# Nanobody substitutions against a Kribbella DUF2188 protein

An exposed helix that mixes aromatic, small and polar side chains poses a chemical problem: a binder must cover its nonpolar surface without leaving polar groups buried and unpaired. Such a helix, with a neighboring sheet, formed the site on this DUF2188 domain-containing protein from Kribbella. The binder was a 125-residue nanobody.

Target sequence: MDDVETYYDDGEWKCRWVNGREPFASGTDMSRLIAQGATVAHWYAVDHIIRDADGAIIERNSYRNAGDCSEPLLDSHRKSATPRRASA

Starting nanobody: QVQLVESGGGSVQAGGSLRLSCAASGNIDSIDMMGWFRQGPGKEREGVASILRENGNTYYTDSVKGRFTISQDNAKNTIYLQMNSLKPEDTAMYFCAGLRVYTDSSGRPSSYFYWGRGTQVTVSS

Here is the predicted structure of the unmutated complex.
């Protein structure tokens, strides 16, 4: 699964999969598109790359370890706020 | 707290269709994204389909694109997974999930998953 980026293009803020061709979200409010990108990145446990209007990366948040557990569905009490990797 | 209740699982022959439902109750306004995960025999849990509640945008794993459709009914606080052209490899326990994203006390984005108990889907060849 690719990482997610929030970026500026063609007068709008957008979110896409890093290797995707088309954005999956767009809008005029940067903070809102950052929140949407973060939400999708949390769901898929990937990095969220945030670019400024010039295309430079200004932030990269990793959620790759948020649900990193070999059997997370068996742990229905799992809290994602500060997830721990399940020990072997 | 949020409660998620799945229904609609069952057995079907390959090529058939099933529709899963997941009804959400409780503090549902805090849920940013809902969707489906599945875990097949001897496999790791994988995301199947999800929907961002703010704008209705949908996301699918490659193996189900074109066959499965996620949708939502906000009036009933329910999401659906329409599963068409089912294959034996779709056999799995299907779990509804809800994700809350928030800013923690340190100012960082954080998240919390709610899980349903799951509904079994079995596709025979």
């Amino acid at each position: 699964m690719d990482d997610v980026e929030t970026y500026y293009d063609d007068g709008e803020w957008k979110c896409r999969w890093v290797n995707g061709r088309e954005p999956f979200a767009s809008g005029t409010d940067m903070s809102r598109l950052i929140a949407q990108g973060a939400t999708v990145a949390h769901w898929y446990a990937v990095d969220h790359i945030i670019r400024d209007a010039d295309g430079a990366i200004i932030e990269r948040n990793s959620y790759r370890n948020a649900g990193d557990c070999s059997e997370p569905l068996l742990d229905s009490h799992r809290k994602s706020a500060t997830p721990r990797r399940a020990s072997a | 707290q949020v409660q998620l209740v799945e229904s609609g699982g069952g057995s079907v022959q390959a090529g058939g269709s099933l529709r899963l439902s997941c009804a959400a109750s409780g503090n549902i306004d805090s849920i940013d994204m809902m969707g489906w995960f599945r875990q097949g025999p001897g496999k790791e849990r994988e995301g199947v389909a999800s929907i961002l509640r703010e704008n209705g945008n949908t996301y699918y794993t490659d193996s189900v694109k074109g066959r499965f459709t996620i949708s939502q009914d906000n009036a009933k606080n329910t999401i659906y997974l329409q599963m068409n052209s089912l294959k034996p490899e779709d056999t799995a326990m299907y779990f509804c999930a809800g994700l809350r994203v928030y800013t923690d006390s340190s100012g960082r984005p954080s998240s919390y998953f709610y899980w349903g108990r799951g509904t079994q889907v079995t596709v025979s060849s």

All structures were predicted, and every ranking came from computation on those models, with nothing measured. Residues are numbered sequentially along each chain, not by an antibody scheme. Each design was compared with its parent, the best design up to that point.

At the start, binder M33, F37, S50, A97, L99 and F113 surrounded target W43. CDR2 reached target F24, R32, Q36 and Y44, while CDR3 lay against target T39 and H42.

## M34N, G35R, G98K and R108S

This design ranked far lower than the parent. Binder M34 and G35 in CDR1 and G98 in CDR3 had only grazed target W43, and R108 had no stable contact. No reliable pose emerged. Long, charged side chains in place of glycines may have crowded the tryptophan or disturbed the nanobody's fold.

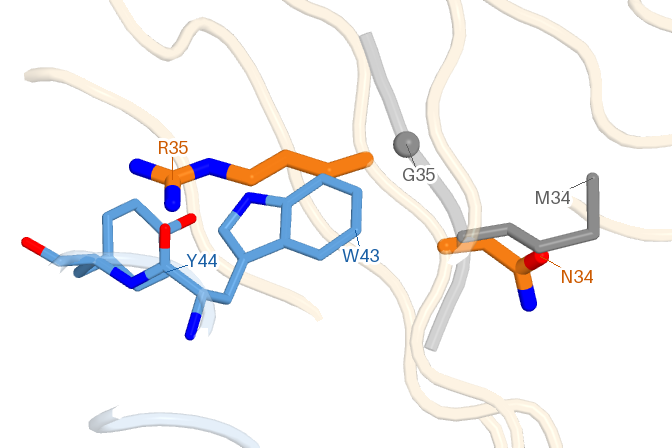
G35R and M34N overlaid on the parent's pose near target W43 and Y44, with old side chains gray, new ones orange and target residues blue. The close-ups each come from a single predicted structure, whose polar contacts are dashed; the description keeps to bonds found in a majority of the models.

## F113W

With F113W, the design ranked higher and became the parent. This CDR3 position packed against target W43 both before and after, though the pose shifted. The larger indole ring probably covered the target's tryptophan more fully.

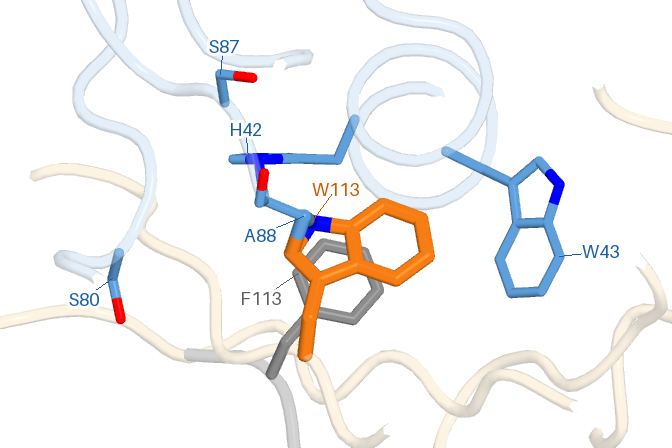
F113W with target H42, W43 and S80.

## L52V, N55S, V101T and S110A

Together these substitutions ranked lower. Binder L52 in CDR2 had rested on target Q36 and T39, and V101 in CDR3 on target T39 and H42, while N55 and S110 were peripheral. The variant could not be placed with confidence. Shortening the leucine and making the valine polar may have weakened packing along the helix.

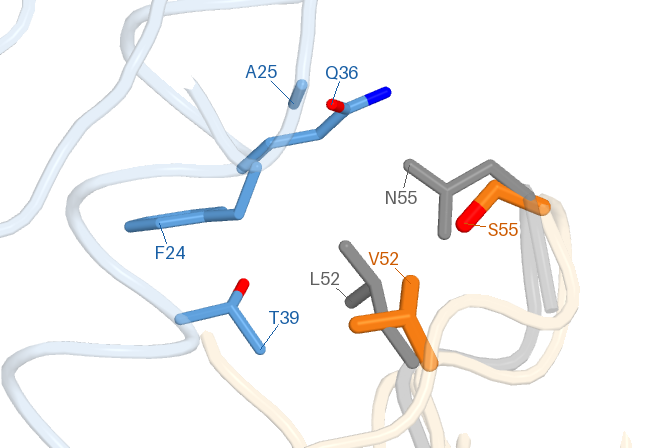
L52V and N55S overlaid on the parent's pose near target F24, A25, Q36 and T39.

## M33V and E54Q

The pair ranked below the parent. Binder M33 in CDR1 had spanned target T39, V40 and W43, but the shorter valine reached only T39. In CDR2, E54 had formed a salt bridge with target R32 and a hydrogen bond with Q36. Neutral glutamine hydrogen-bonded to R32 but gave up both original bonds. The pose shifted, and binder L52 left target T39. Either lost reach or lost charge could explain the drop.

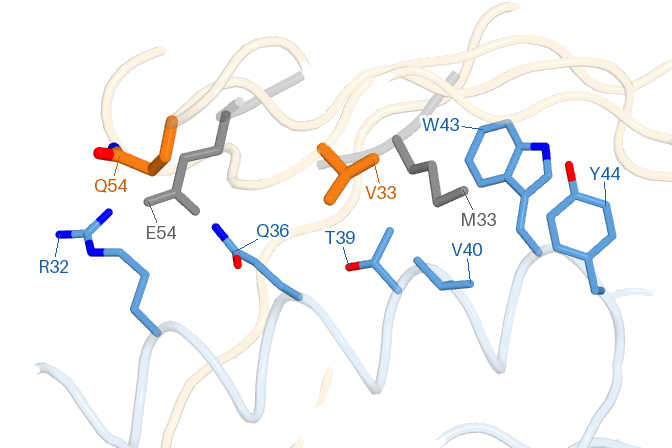
M33V and E54Q with target R32, Q36, T39, V40 and W43.

## L52F and G98T

A lower rank followed these substitutions. Binder F52 met target Q36 and T39 as leucine had, and T98, like glycine, only brushed target W43. The added bulk thus found no new partners, and in the shifted pose binder S111 lost its hydrogen bond to target H42.

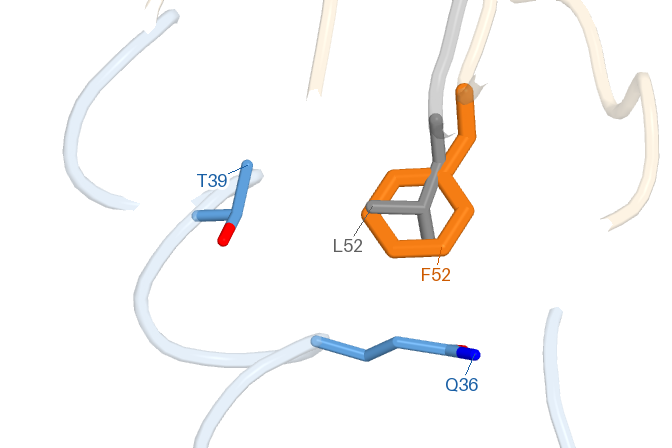
L52F with target Q36 and T39.

## S50W, S110M, S111R and Y112K

This combination fell far below the parent. Binder S50 in CDR2 had packed against target W43 and hydrogen-bonded to Y44. In CDR3, S111 had bonded to target H42 and, through the backbone, S80, while S110 and Y112 contributed little contact. No dependable pose was found, possibly because large residues could not fit where the serines had bonded.

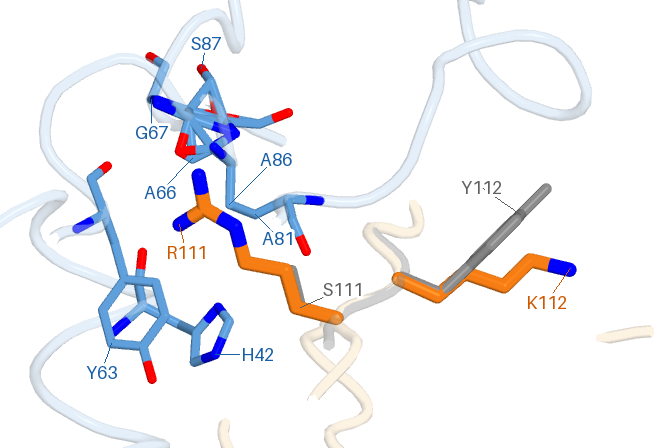
S111R and Y112K overlaid on the parent's pose near target H42, Y63 and A66.

## S50R, L99R, Y102L and P109Y

The design ranked lower. It adopted a different pose, in which binder R50 still touched target W43 but traded serine's bond to Y44 for bonds to the backbone of target H42, W43 and A66. Binder L99 in CDR3 had packed against target H42 and W43, whereas R99 bonded to the backbone of target Y44. Binder position 109 went from packing on target Y63 to skimming M1 and D2, and position 102 stayed out of contact. The new hydrogen bonds apparently did not make up for the original fit.

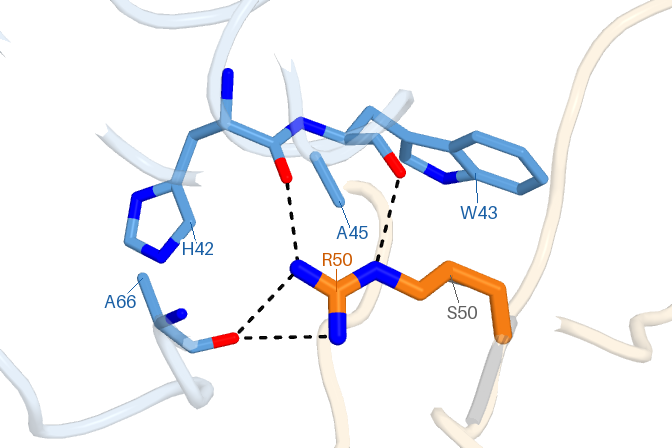
S50R with target H42, W43, A45 and A66, the parent overlaid on the new pose.

## L52M, A97D, L99H and S110L

These changes lowered the ranking. The nanobody again docked differently: binder position 52 moved from target Q36 and T39 to R32, and position 99 from target H42 and W43 to A35 and A38. Binder D97, like alanine, made only glancing contact, and L110 lost serine's faint touch. More polar residues at 97 and 99 may have suited the aromatic patch poorly.

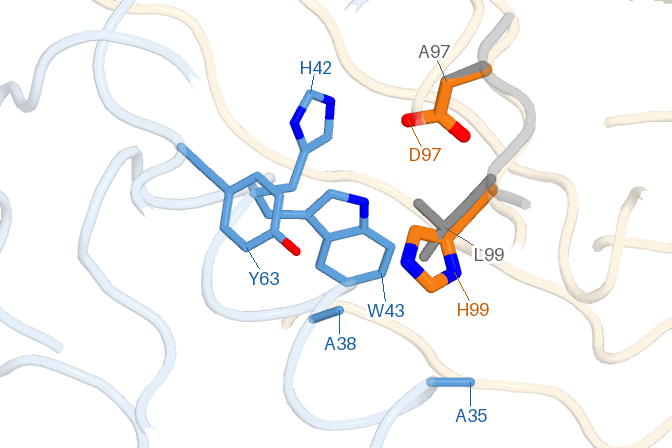
L99H and A97D with target A35, A38, H42 and W43, the parent overlaid on the new pose.

## M33L, Y59E, G98S and S111T

The result ranked far lower. Besides altering binder M33 and G98 near target W43 and S111 at target H42, it replaced Y59, a CDR2 residue that had covered target F24 and V40. The model gave no trustworthy pose. A carboxylate on that nonpolar patch was a plausible cause, though it was not tested alone.

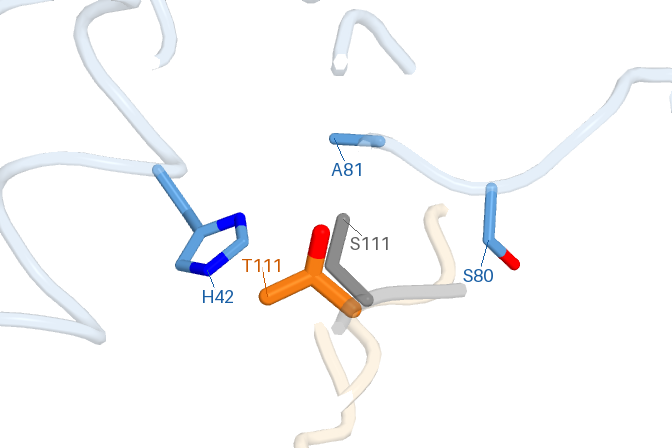
S111T overlaid on the parent's pose near target H42, S80 and A81.

## W113N

On its own, W113N ranked lower. Binder W113 had lain against target W43, and with a small polar amide there the pose became uncertain. Together with F113W, this suggested that the position benefited from a broad aromatic face.

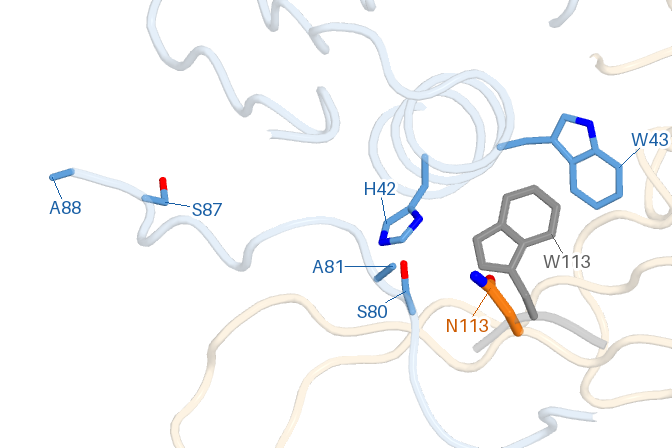
W113N with target H42, W43 and S80.

## Y102W and P109Y

This pair ranked above the parent and was carried forward. Binder P109 had touched target Y63, but in the shifted pose Y109 lay on target I34, A35 and A38, where the small alanines presumably left room for a ring. Binder Y112 also picked up target K79. Neither residue at binder position 102 made a lasting contact, so Y109 seemed the likelier contributor. It had, however, missed this patch in the earlier design that included S50R and L99R.

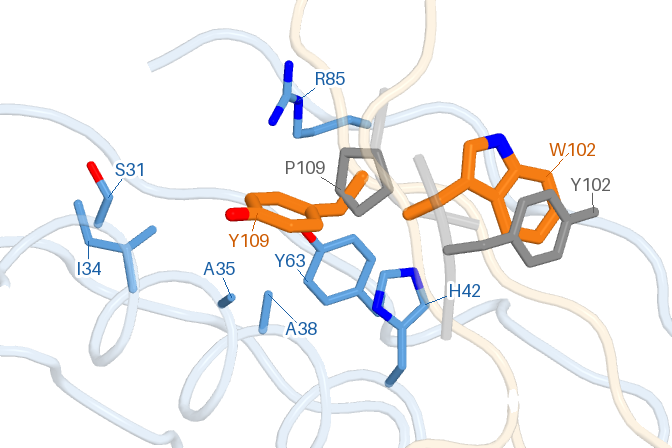
P109Y and Y102W with target I34, A35, A38, H42 and Y63.

## D32N, N55D, Y59P and S110D

The design ranked higher, and all these substitutions passed into the new parent. Binder Y59 had by then been packing on target W17. Proline kept that contact, reached target F24 and V40, and made a backbone hydrogen bond with W17. As the pose shifted, binder L52 gained target F24 and V40, and N57 packed on F24. Some packing was lost: binder E54 on target Q36, V101 on H42, and Y112 on K79.

Binder positions 32, 55 and 110 remained marginal, near target T39, Q36 and H42 respectively. The compact proline may have let CDR2 settle closer to the sheet, although the changes were made together.

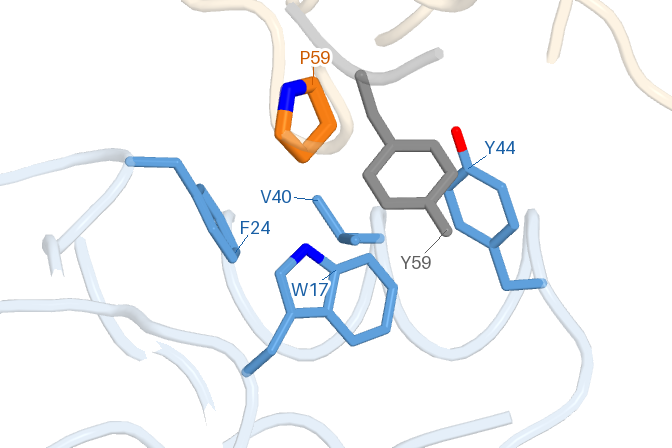
Y59P with target W17, F24, V40 and Y44, the parent overlaid on the new pose.

## P59I

Isoleucine at this position ranked lower than proline. Binder I59 retained target W17, F24 and V40 and added Y44, but the backbone hydrogen bond with W17 disappeared. In the shifted pose, binder D55 bonded to target Q36 and A97 packed on W43. Proline's constrained backbone therefore seemed to matter more than extra contacts.

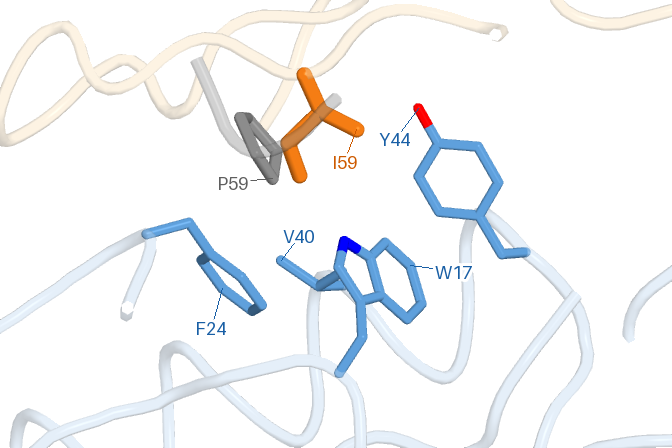
P59I with target W17, F24, V40 and Y44.

## P59Y and W113R

These substitutions ranked far lower. Binder Y59 kept target F24 and V40 but lost W17. Binder R113 still packed on target W43 and added bonds to the backbone of H42 and W43. The pose shifted, bringing binder A97 onto target W43 and moving L52 from target F24, T39 and V40 to Q36. Poorer sheet packing and the loss of the indole could both have contributed.

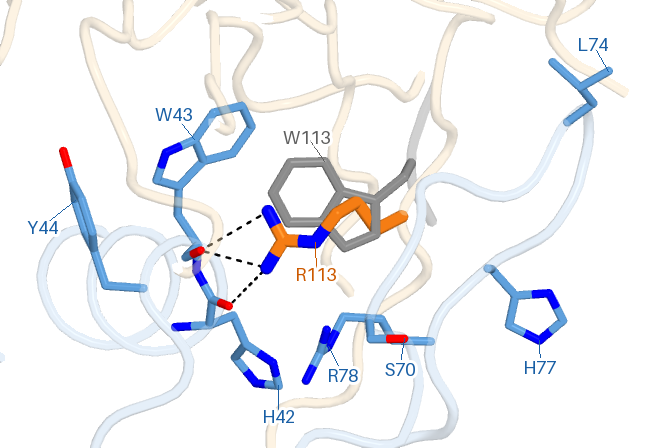
W113R with target H42, W43 and Y44.

## S50T, V101I, Y109D and D110R

The ranking dropped sharply. Binder Y109 had covered target I34, A35 and A38 and made a backbone hydrogen bond with H42, all of which aspartate lost. Binder T50 packed on target W43 and Y44 without serine's hydrogen bond, I101 extended from target T39 to H42, and R110 had no stable partner. Binder L52 again slid to target Q36. New bonds from binder D55 and P59 apparently could not offset the lost packing.

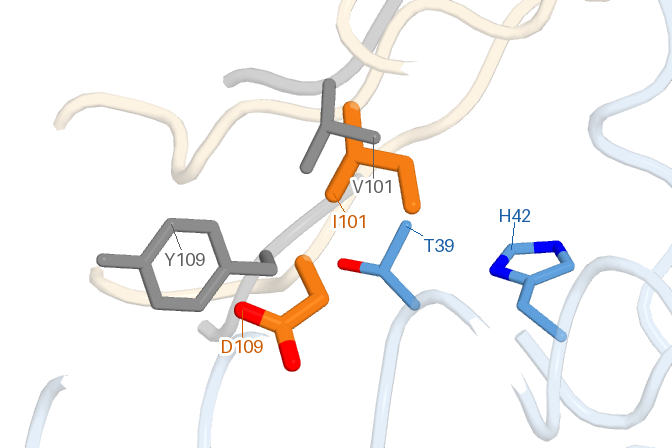
Y109D and V101I with target T39 and H42, the parent overlaid on the new pose.

## Y114T

Y114T ranked beneath the parent. Binder Y114 in CDR3 had no persistent target contact, and threonine only grazed target S76. Binder D55 gained a bond to target Q36, and V101 gained packing on H42, so the contacts did not explain the decline.

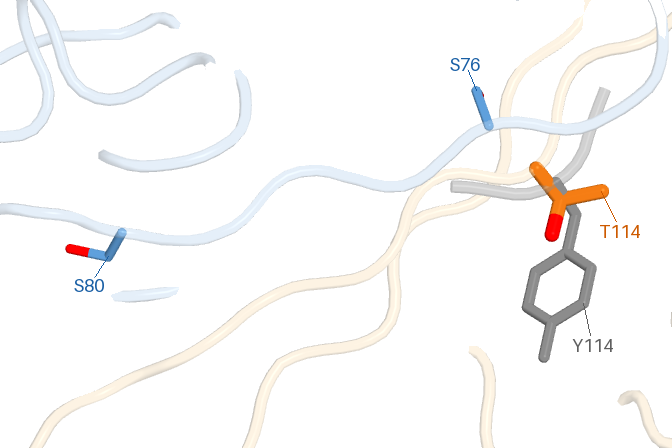
Y114T with target S76 and S80.

## N57H and L99K

This design ranked far lower. Binder H57 preserved asparagine's packing and hydrogen bond to the backbone of target F24 and added A25. Binder K99 stayed on target W43 but exchanged leucine's packing on H42 for hydrogen bonds to T39 and H42. The shifted pose added further bonds to target Q36 and Y44, yet binder L52 lost target F24 and T39, and E54 lost its packing on R32. Burying a charge beside the tryptophan may have cost more than the bonds returned.

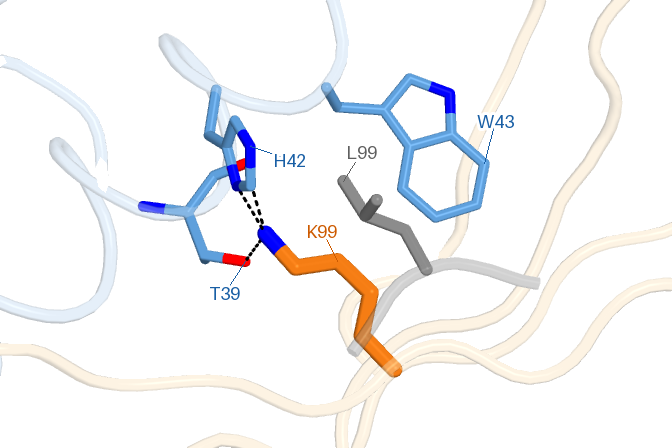
L99K with target T39, H42 and W43.

## The resulting nanobody

The best design carried D32N, N55D, Y59P, Y102W, P109Y, S110D and F113W. It ranked far higher than the start, and its interface was predicted with confidence.

Final nanobody: QVQLVESGGGSVQAGGSLRLSCAASGNIDSINMMGWFRQGPGKEREGVASILREDGNTPYTDSVKGRFTISQDNAKNTIYLQMNSLKPEDTAMYFCAGLRVWTDSSGRYDSYWYWGRGTQVTVSS

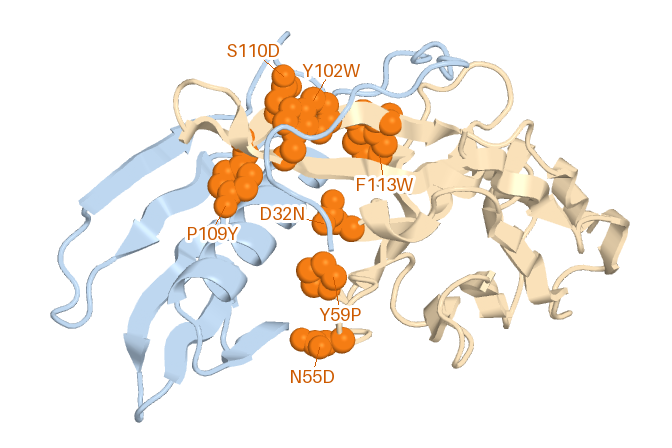
The final complex, with the target pale blue, the binder pale orange and side chains that differ from the start as orange spheres.

## What the predictions favored

The predictions favored a largely nonpolar enclosure for target W43, built from binder M33, F37, L99 and W113. Single substitutions supported tryptophan at binder position 113 and proline at 59, where it met target W17, F24 and V40. Evidence from combined changes pointed to leucine at 52 for target F24, T39 and V40, and tyrosine at 109 for target I34, A35 and A38.

The favored polar contacts paired binder S50 with target Y44, S111 with H42, N57 with the F24 backbone, and the acidic E54 with R32 and Q36.

Designs ranked lower when they put charged or more polar residues at binder positions 99 or 113, enlarged S50, S111 or the glycines at 35 and 98, or replaced Y114. Most of those changes came in groups, so individual blame remained uncertain. Extra hydrogen bonds repeatedly failed to compensate for disturbed packing on the helix and sheet.